# Side-chain replacements in a minibinder against the putative acetyltransferase YdaF

The surface covered by this 73-residue minibinder lies near the N-terminus of its target, the putative ribosomal N-acetyltransferase YdaF from Rhodobacterales. It comprises an extended loop, neighbouring strands, a turn and the acidic start of a helix.

Target sequence: MRDIAYLTTARLVLRPLYHDDAEAIVAGVGNYDVAKWLAVVPFPYDHGDAEAFLTSSAAEPRRAWAICDADGLCGVISAQDELGYWLARPVWGRGYGREAAEAARDAAFADPTRKQLSVSHMVGNHRSERLIRSLGFRPVGTTRRRFRALGQDADTALYEMTRADWRRLRRTEQQGRATT

Starting binder sequence: MKKKLKKVKAILQLKKIDGELELIIAFEERKEDGRPSVRMLKPEQQGKKLKVFSAERDGEVLVVDAEIEIIEE

Backbone model:
Amino acid sequence: MRDIAYLTTARLVLRPLYHDDAEAIVAGVGNYDVAKWLAVVPFPYDHGDAEAFLTSSAAEPRRAWAICDADGLCGVISAQDELGYWLARPVWGRGYGREAAEAARDAAFADPTRKQLSVSHMVGNHRSERLIRSLGFRPVGTTRRRFRALGQDADTALYEMTRADWRRLRRTEQQGRATT
Amino acid sequence: MKKKLKKVKAILQLKKIDGELELIIAFEERKEDGRPSVRMLKPEQQGKKLKVFSAERDGEVLVVDAEIEIIEE
Repeated sequence: MRDIAYLTTARLVLRPLYHDDAEAIVAGVGNYDVAKWLAVVPFPYDHGDAEAFLTSSAAEPRRAWAICDADGLCGVISAQDELGYWLARPVWGRGYGREAAEAARDAAFADPTRKQLSVSHMVGNHRSERLIRSLGFRPVGTTRRRFRALGQDADTALYEMTRADWRRLRRTEQQGRATT
Repeated sequence: MKKKLKKVKAILQLKKIDGELELIIAFEERKEDGRPSVRMLKPEQQGKKLKVFSAERDGEVLVVDAEIEIIEE
């Protein structure tokens, strides 16, 4: 599997995570409006939590990026077995989530041995549902997961995209751009 | 309008946009409060001078140490 360290989009750079990112990560994901939707994120979220995350990311073979705009880090996205992401509250509604996730999705499938990519969201997270469906993922069921910030279990919608699905999607996207 | 030379670790990519190749130049920088950020140069901000001291391929981009000319408003 090839690790791609940098991705660019129209407005974003996806770059490696640095330990200097800890303060921005705390500020972004340490907001309950963000954290409450994420299974593995504790709340309150402090600098030690960010350092642990950054150390774990560096120590494991993960494909994770800081999502950066002109003002700096505004989110984190990863695409190992499962696509996972969050954006800081101030940048919601700008289309950054789809822009970053489209890039990460395509980067994940740049590895020719990858057969599928999964993604999930807490049921009721309508923003993530719309984003995930717009990226071409198919719903495949629900499960129960523990959400650390809530301190309880919640229903979680599951989605998948196979390599065949991804190839078909990319042909459609390229044809649409070429005709318009 | 002024031109500045800046030494940066940058990300370079040629992308096909609307049927034409465009050079994307982005680089990391520090904000005044010390936090890391990224600047993406729009075509109108790209000067004519680009001197590359080193380059490594990373997927579809080149990660370079370079001196670049930036056009400021």

Initially, binder I11 and V63 rest against target Y6, binder D58 hydrogen-bonds to the nearby target backbone, and binder Q13 and K15 hydrogen-bond to target T8. The binder's third strand crosses target R11, V13, C68 and D20.

All structures and outcomes here are computed predictions, and none is a laboratory measurement. Each round makes replacements in the running best, which at first is the starting design.

## 1. Q13Y/R30H/M40W/D58I

Q13Y/R30H/M40W/D58I scores below the starting design. The original residues provide a hydrogen bond to target T8 (Q13), a salt bridge with target D20 (R30), packing against target R11 and V13 (M40), and hydrogen bonds to the target backbone at A5 and Y6 (D58). Histidine is mostly uncharged and isoleucine's side chain cannot hydrogen-bond, so polar contacts may suffer. The variant has no reliable placement, however, and no single replacement can be blamed.

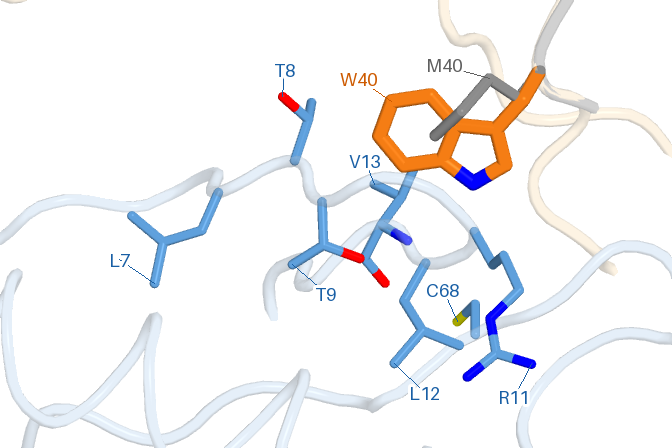
M40W is overlaid on the earlier pose near target R11, V13 and C68, with the old side chain gray, the new one orange and target residues blue. Each close-up shows one of several predicted models, with close polar atoms joined by dashes; only those that persist from model to model count as bonds in the text.

## 2. L5K/P36N/V38F/D58S

L5K/P36N/V38F/D58S underperforms the starting design in silico. Binder L5 has no stable target contact, whereas on the third strand P36 meets target D20 and V38 lies against target V13 and C68. Phenylalanine may crowd the valine's site, and serine may not reach the backbone that D58 binds. The modelled complex is too uncertain to test either idea.

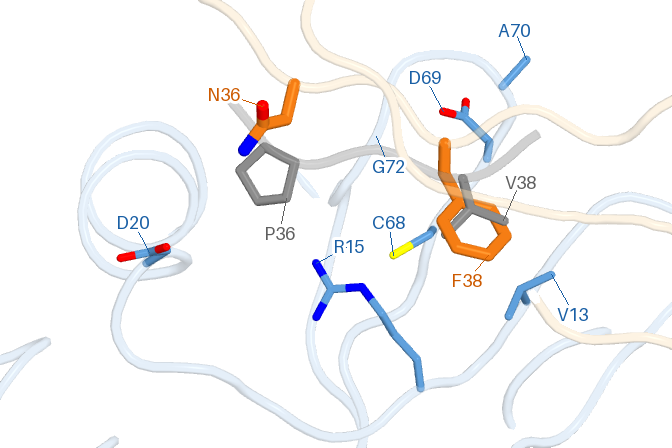
V38F and P36N are shown with target V13, R15, D20 and C68.

## 3. S37Q

With S37Q, predicted affinity is lower than for the starting design. This third-strand serine only grazes the target turn formed by A70, D71 and G72, yet the variant cannot be docked with confidence. Such light contact explains little, although the longer glutamine may lack room beside the turn.

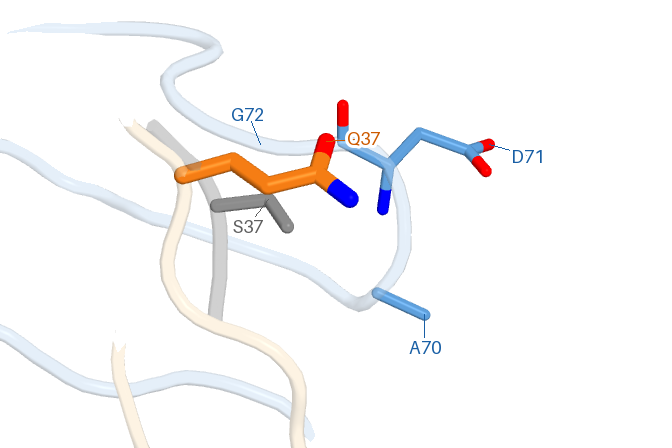
S37Q appears beside target A70, D71 and G72.

## 4. R35Y/S37D/V38L/D58P

R35Y/S37D/V38L/D58P is inferior to the starting design by the score. Binder R35 originally hydrogen-bonds to the backbone of target D71. Removing its positive charge while adding aspartate at binder position 37 may disfavor that acidic turn. Leucine also reshapes the side chain facing target V13 and C68, and proline could distort the fourth strand. These remain inferences, since no dependable pose emerges.

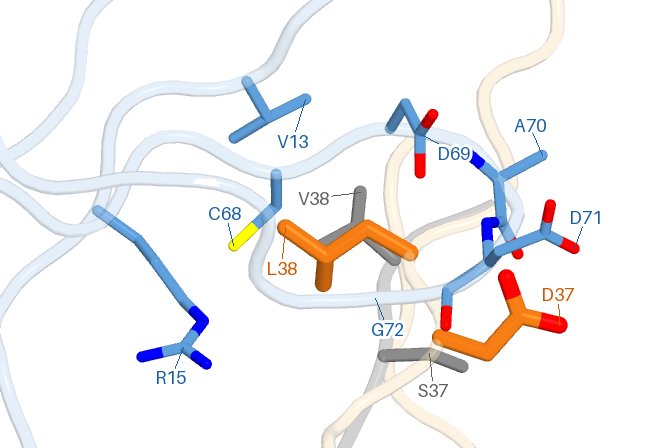
V38L and S37D are superimposed on the earlier pose near target V13, C68 and D71.

## 5. M40W

M40W alone scores below the starting design. The binder's flexible methionine fits against target R11 and V13, whereas the tryptophan variant has no settled position on the target. A rigid, bulky indole probably suits this site poorly, which may also contribute to the result of round 1.

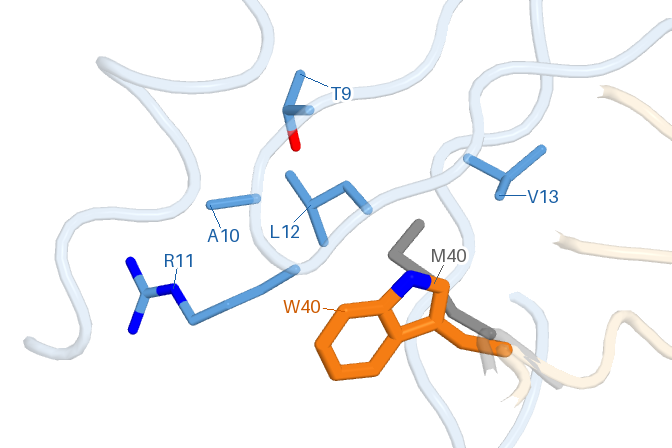
M40W is shown with target residues T9 to V13.

## 6. K15R/A26R/M40G/D58E

Predicted affinity for K15R/A26R/M40G/D58E is lower, so the starting design remains the running best. Glycine removes the side chain that meets target R11 and V13, and a long arginine replaces an alanine that just brushes target V13. K15R and D58E preserve charge but alter the reach of groups that hydrogen-bond to the target loop. Without a trustworthy pose, these effects cannot be separated.

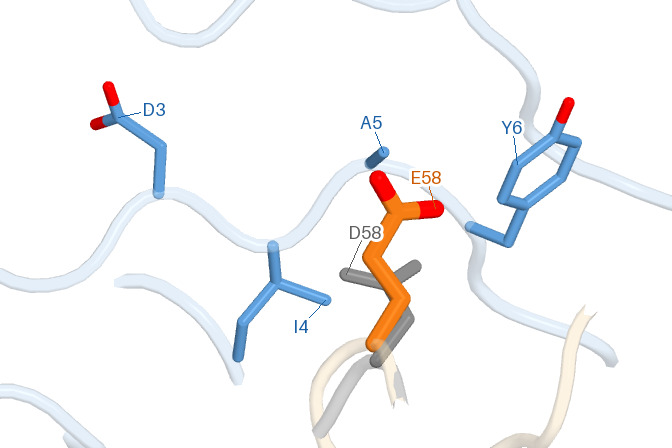
D58E is laid onto the earlier pose beside target D3, I4, A5 and Y6.

## 7. Q13D

Q13D scores far above the starting design and becomes the running best. On the binder's first strand, aspartate hydrogen-bonds to target T8, as glutamine does. Nearby, binder K15 now packs against target T8 and T9, and binder I17 against target A10, while binder E28 loses its packing on target R15. The shorter side chain plausibly lets the strand settle closer to the target loop, although the new charge may also matter.

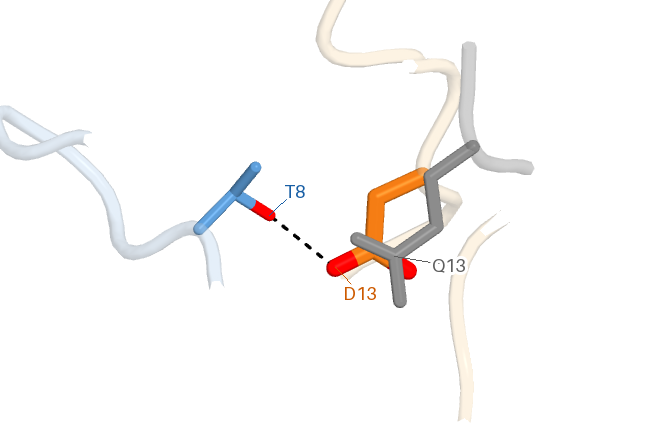
Q13D is shown next to target T8.

## 8. G59I

G59I is far inferior to the running best by the score. The glycine sits in a binder loop, in marginal contact with target I4, and the variant has no convincing placement. Glycine permits backbone angles that a branched residue resists, so isoleucine may strain the loop or simply crowd the target.

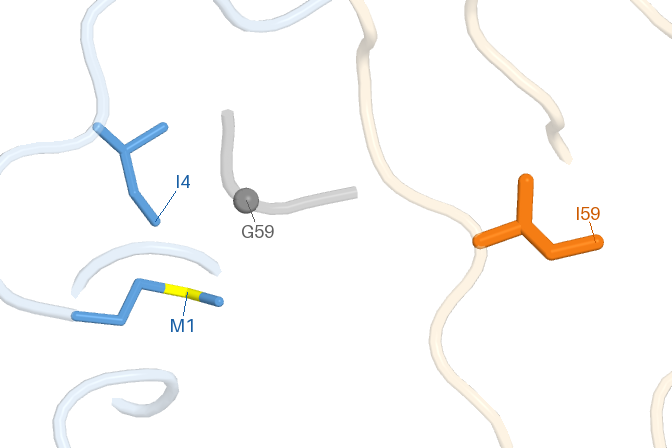
G59I is overlaid on the earlier pose near target M1 and I4.

## 9. D13Q/K15Q/I17V/P36E

D13Q/K15Q/I17V/P36E underperforms the running best in silico by a wide margin. It reverses round 7 and shortens the other first-strand side chains lying along target T8 to A10. It also puts glutamate where binder P36 meets target Y18 and D20, risking charge repulsion. The reversal is a likely contributor, but it is not isolated here and the new contacts are unresolved.

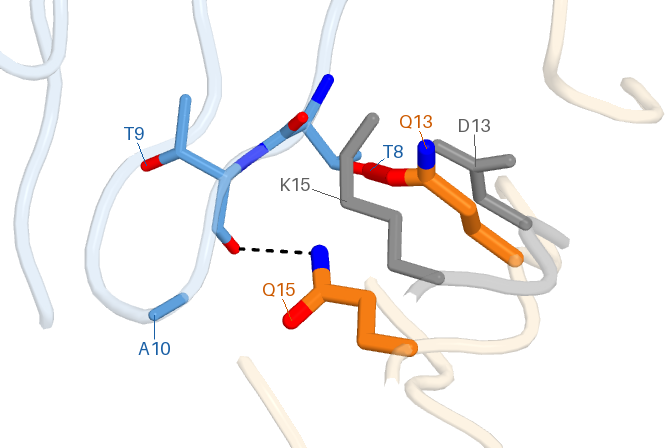
K15Q and D13Q appear with target T8, T9 and A10.

## 10. G59L

G59L scores far below the running best. As with isoleucine, replacing the glycine beside target I4 leaves the binding mode uncertain. Leucine branches farther from the backbone, so the shared result suggests a need for glycine's small size or flexibility, wherever the branch lies.

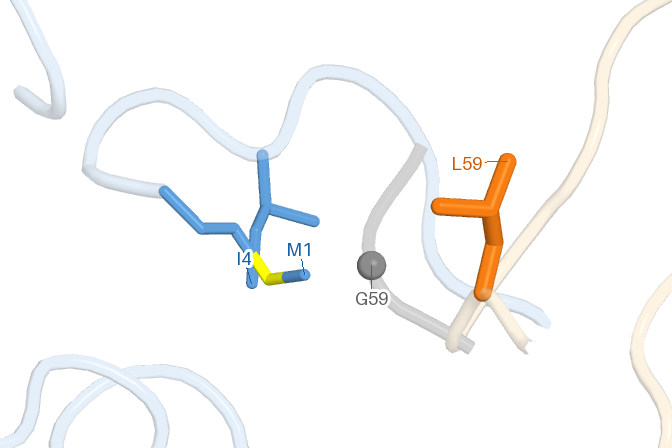
G59L is superimposed on the earlier pose beside target M1 and I4.

## 11. K16E

K16E scores about level with the running best and is not carried forward. The first-strand lysine only skims target R177, and glutamate makes no persistent target contact. Tolerance of a charge reversal suggests that this position contributes little to the interface.

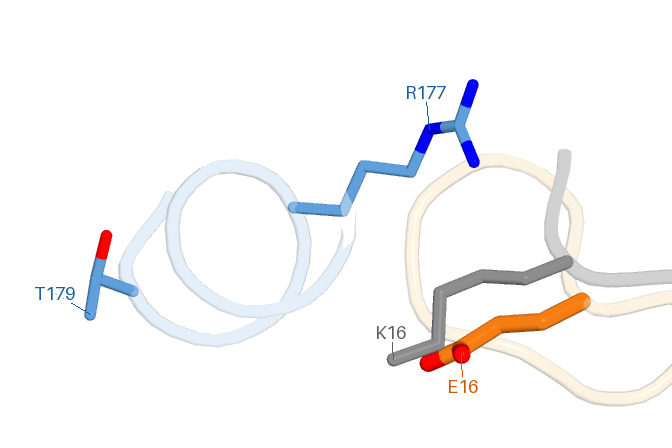
K16E is shown with target R177 and T179.

## 12. E22R

E22R outperforms the running best in silico and is carried forward alongside Q13D. Neither glutamate nor arginine at this second-strand position makes a lasting contact with the target, so the contacts do not explain the gain. An altered charge balance is one possibility.

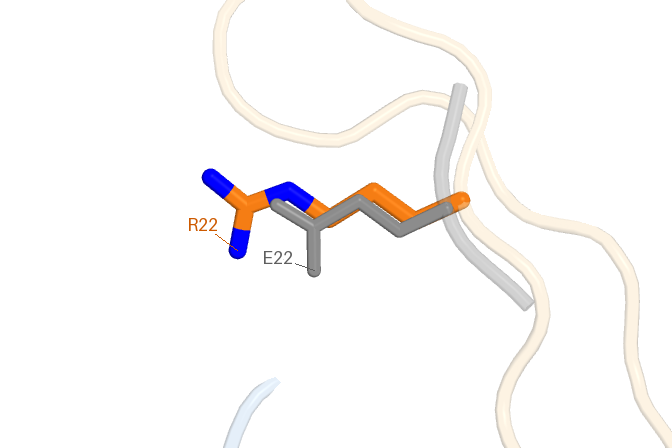
E22R is shown with no target residue close enough to draw.

## 13. K15N/I24Y/P36L/D58L

For K15N/I24Y/P36L/D58L, predicted affinity is far lower than for the running best. Beforehand, binder K15 and I24 both lie against target T8, and binder P36 against target Y18 and D20. Asparagine may be too short and tyrosine too large around T8, while leucine at binder position 58 offers the target backbone no side-chain hydrogen bond. The variant cannot be reliably positioned, leaving the cause open.

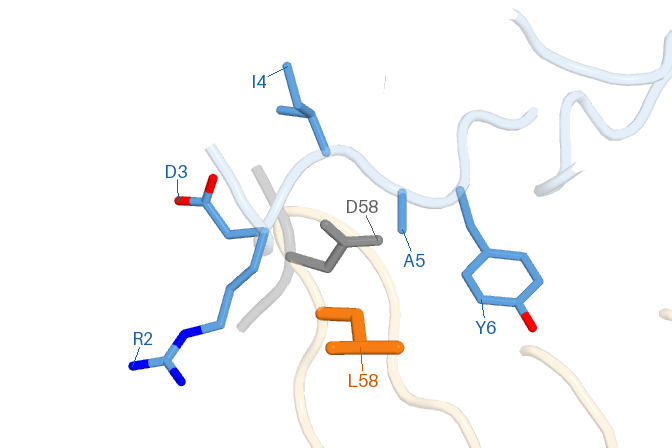
D58L appears beside target residues R2 to Y6.

## 14. V63L

V63L is inferior to the running best by the score and is not kept. Like valine, leucine on the fifth strand packs against target Y6, but the binder shifts. Binder E28 loses its hydrogen bonds to target Y6 and Y18 and its packing on Y18, and binder D33 approaches the like-charged target E23. New packing of binder D13 on target T8 and binder A26 on target V13 apparently does not compensate in this sequence.

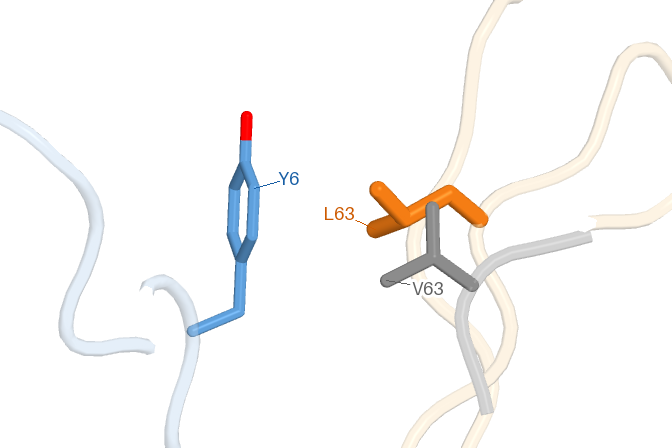
V63L is shown against target Y6.

## 15. I11N

I11N scores far below the running best. The first-strand isoleucine rests on target Y6, and with asparagine no credible pose is found. A polar amide is a poor substitute for a hydrocarbon against an aromatic ring, so lost hydrophobic packing is the likely cause.

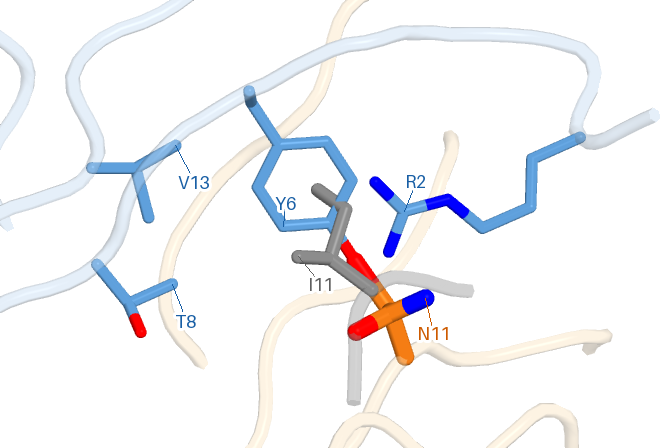
I11N is shown with target R2, Y6, T8 and V13.

## 16. F27I/P36R/D58N/V63L

F27I/P36R/D58N/V63L is superior to the running best by the score, and all four replacements are kept. Binder position 27 has no regular target contact before or after. Binder R36 retains proline's packing on target Y18 and exchanges packing on target D20 for a hydrogen bond from its own backbone, which proline cannot donate. Binder N58 packs against target A5 and Y6 and still bonds to the Y6 backbone, but gives up the I4 contact and the A5 hydrogen bond. Binder L63 stays on target Y6.

The contact changes at binder D13, A26, E28 and D33 seen in round 14 all recur, so they cannot alone decide the outcome. Because V63L by itself scores lower, the gain presumably depends on one or more of its companions, none of which is tested separately.

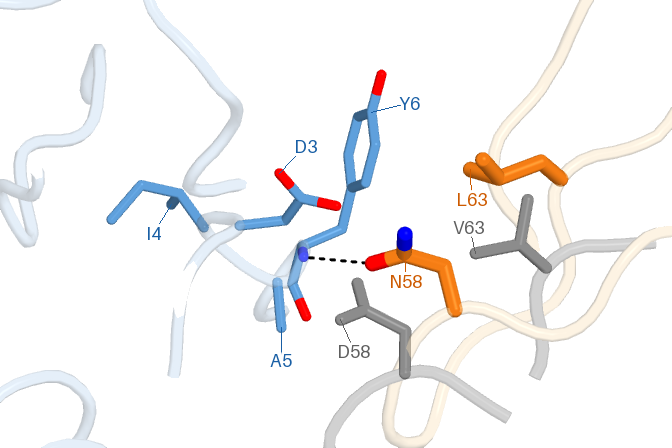
D58N and V63L appear with target D3, I4, A5 and Y6.

## The resulting design and the target's preferences

The best design overall carries Q13D/E22R/F27I/P36R/D58N/V63L. It scores far above the start, and its interface is predicted with confidence.

Final binder sequence: MKKKLKKVKAILDLKKIDGELRLIIAIEERKEDGRRSVRMLKPEQQGKKLKVFSAERNGEVLLVDAEIEIIEE

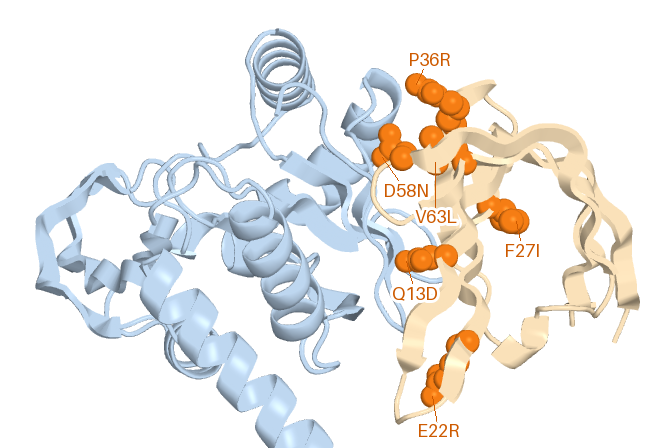
The whole final complex shows the target in pale blue and the binder in pale orange, with side chains that differ from the start as orange spheres.

The predictions favor a close fit along the target's N-terminal loop. Target Y6 takes aliphatic side chains at binder positions 11, 61 and 63, with I11 the best supported. Target T8 to A10 suits a short hydrogen-bonding aspartate at binder position 13, accompanied by K15, I17 and I24. At binder position 58, aspartate or asparagine bonds to the target backbone; other residues there appear only in lower-scoring combinations.

On the binder's third strand, the favored design places flexible M40 against target R11, L12, V13 and D69, with a backbone hydrogen bond to D69. Binder V38 now meets target R15 and Y18, binder R36 also covers Y18, and binder R35 forms a salt bridge with target E23. Arginine is preferred to glutamate at binder position 22, without an evident contact.

The predictions disfavor a polar amide at binder position 11, glutamine in place of S37, tryptophan at 40, bulky aliphatic residues in place of G59, and leucine at 63 when introduced alone.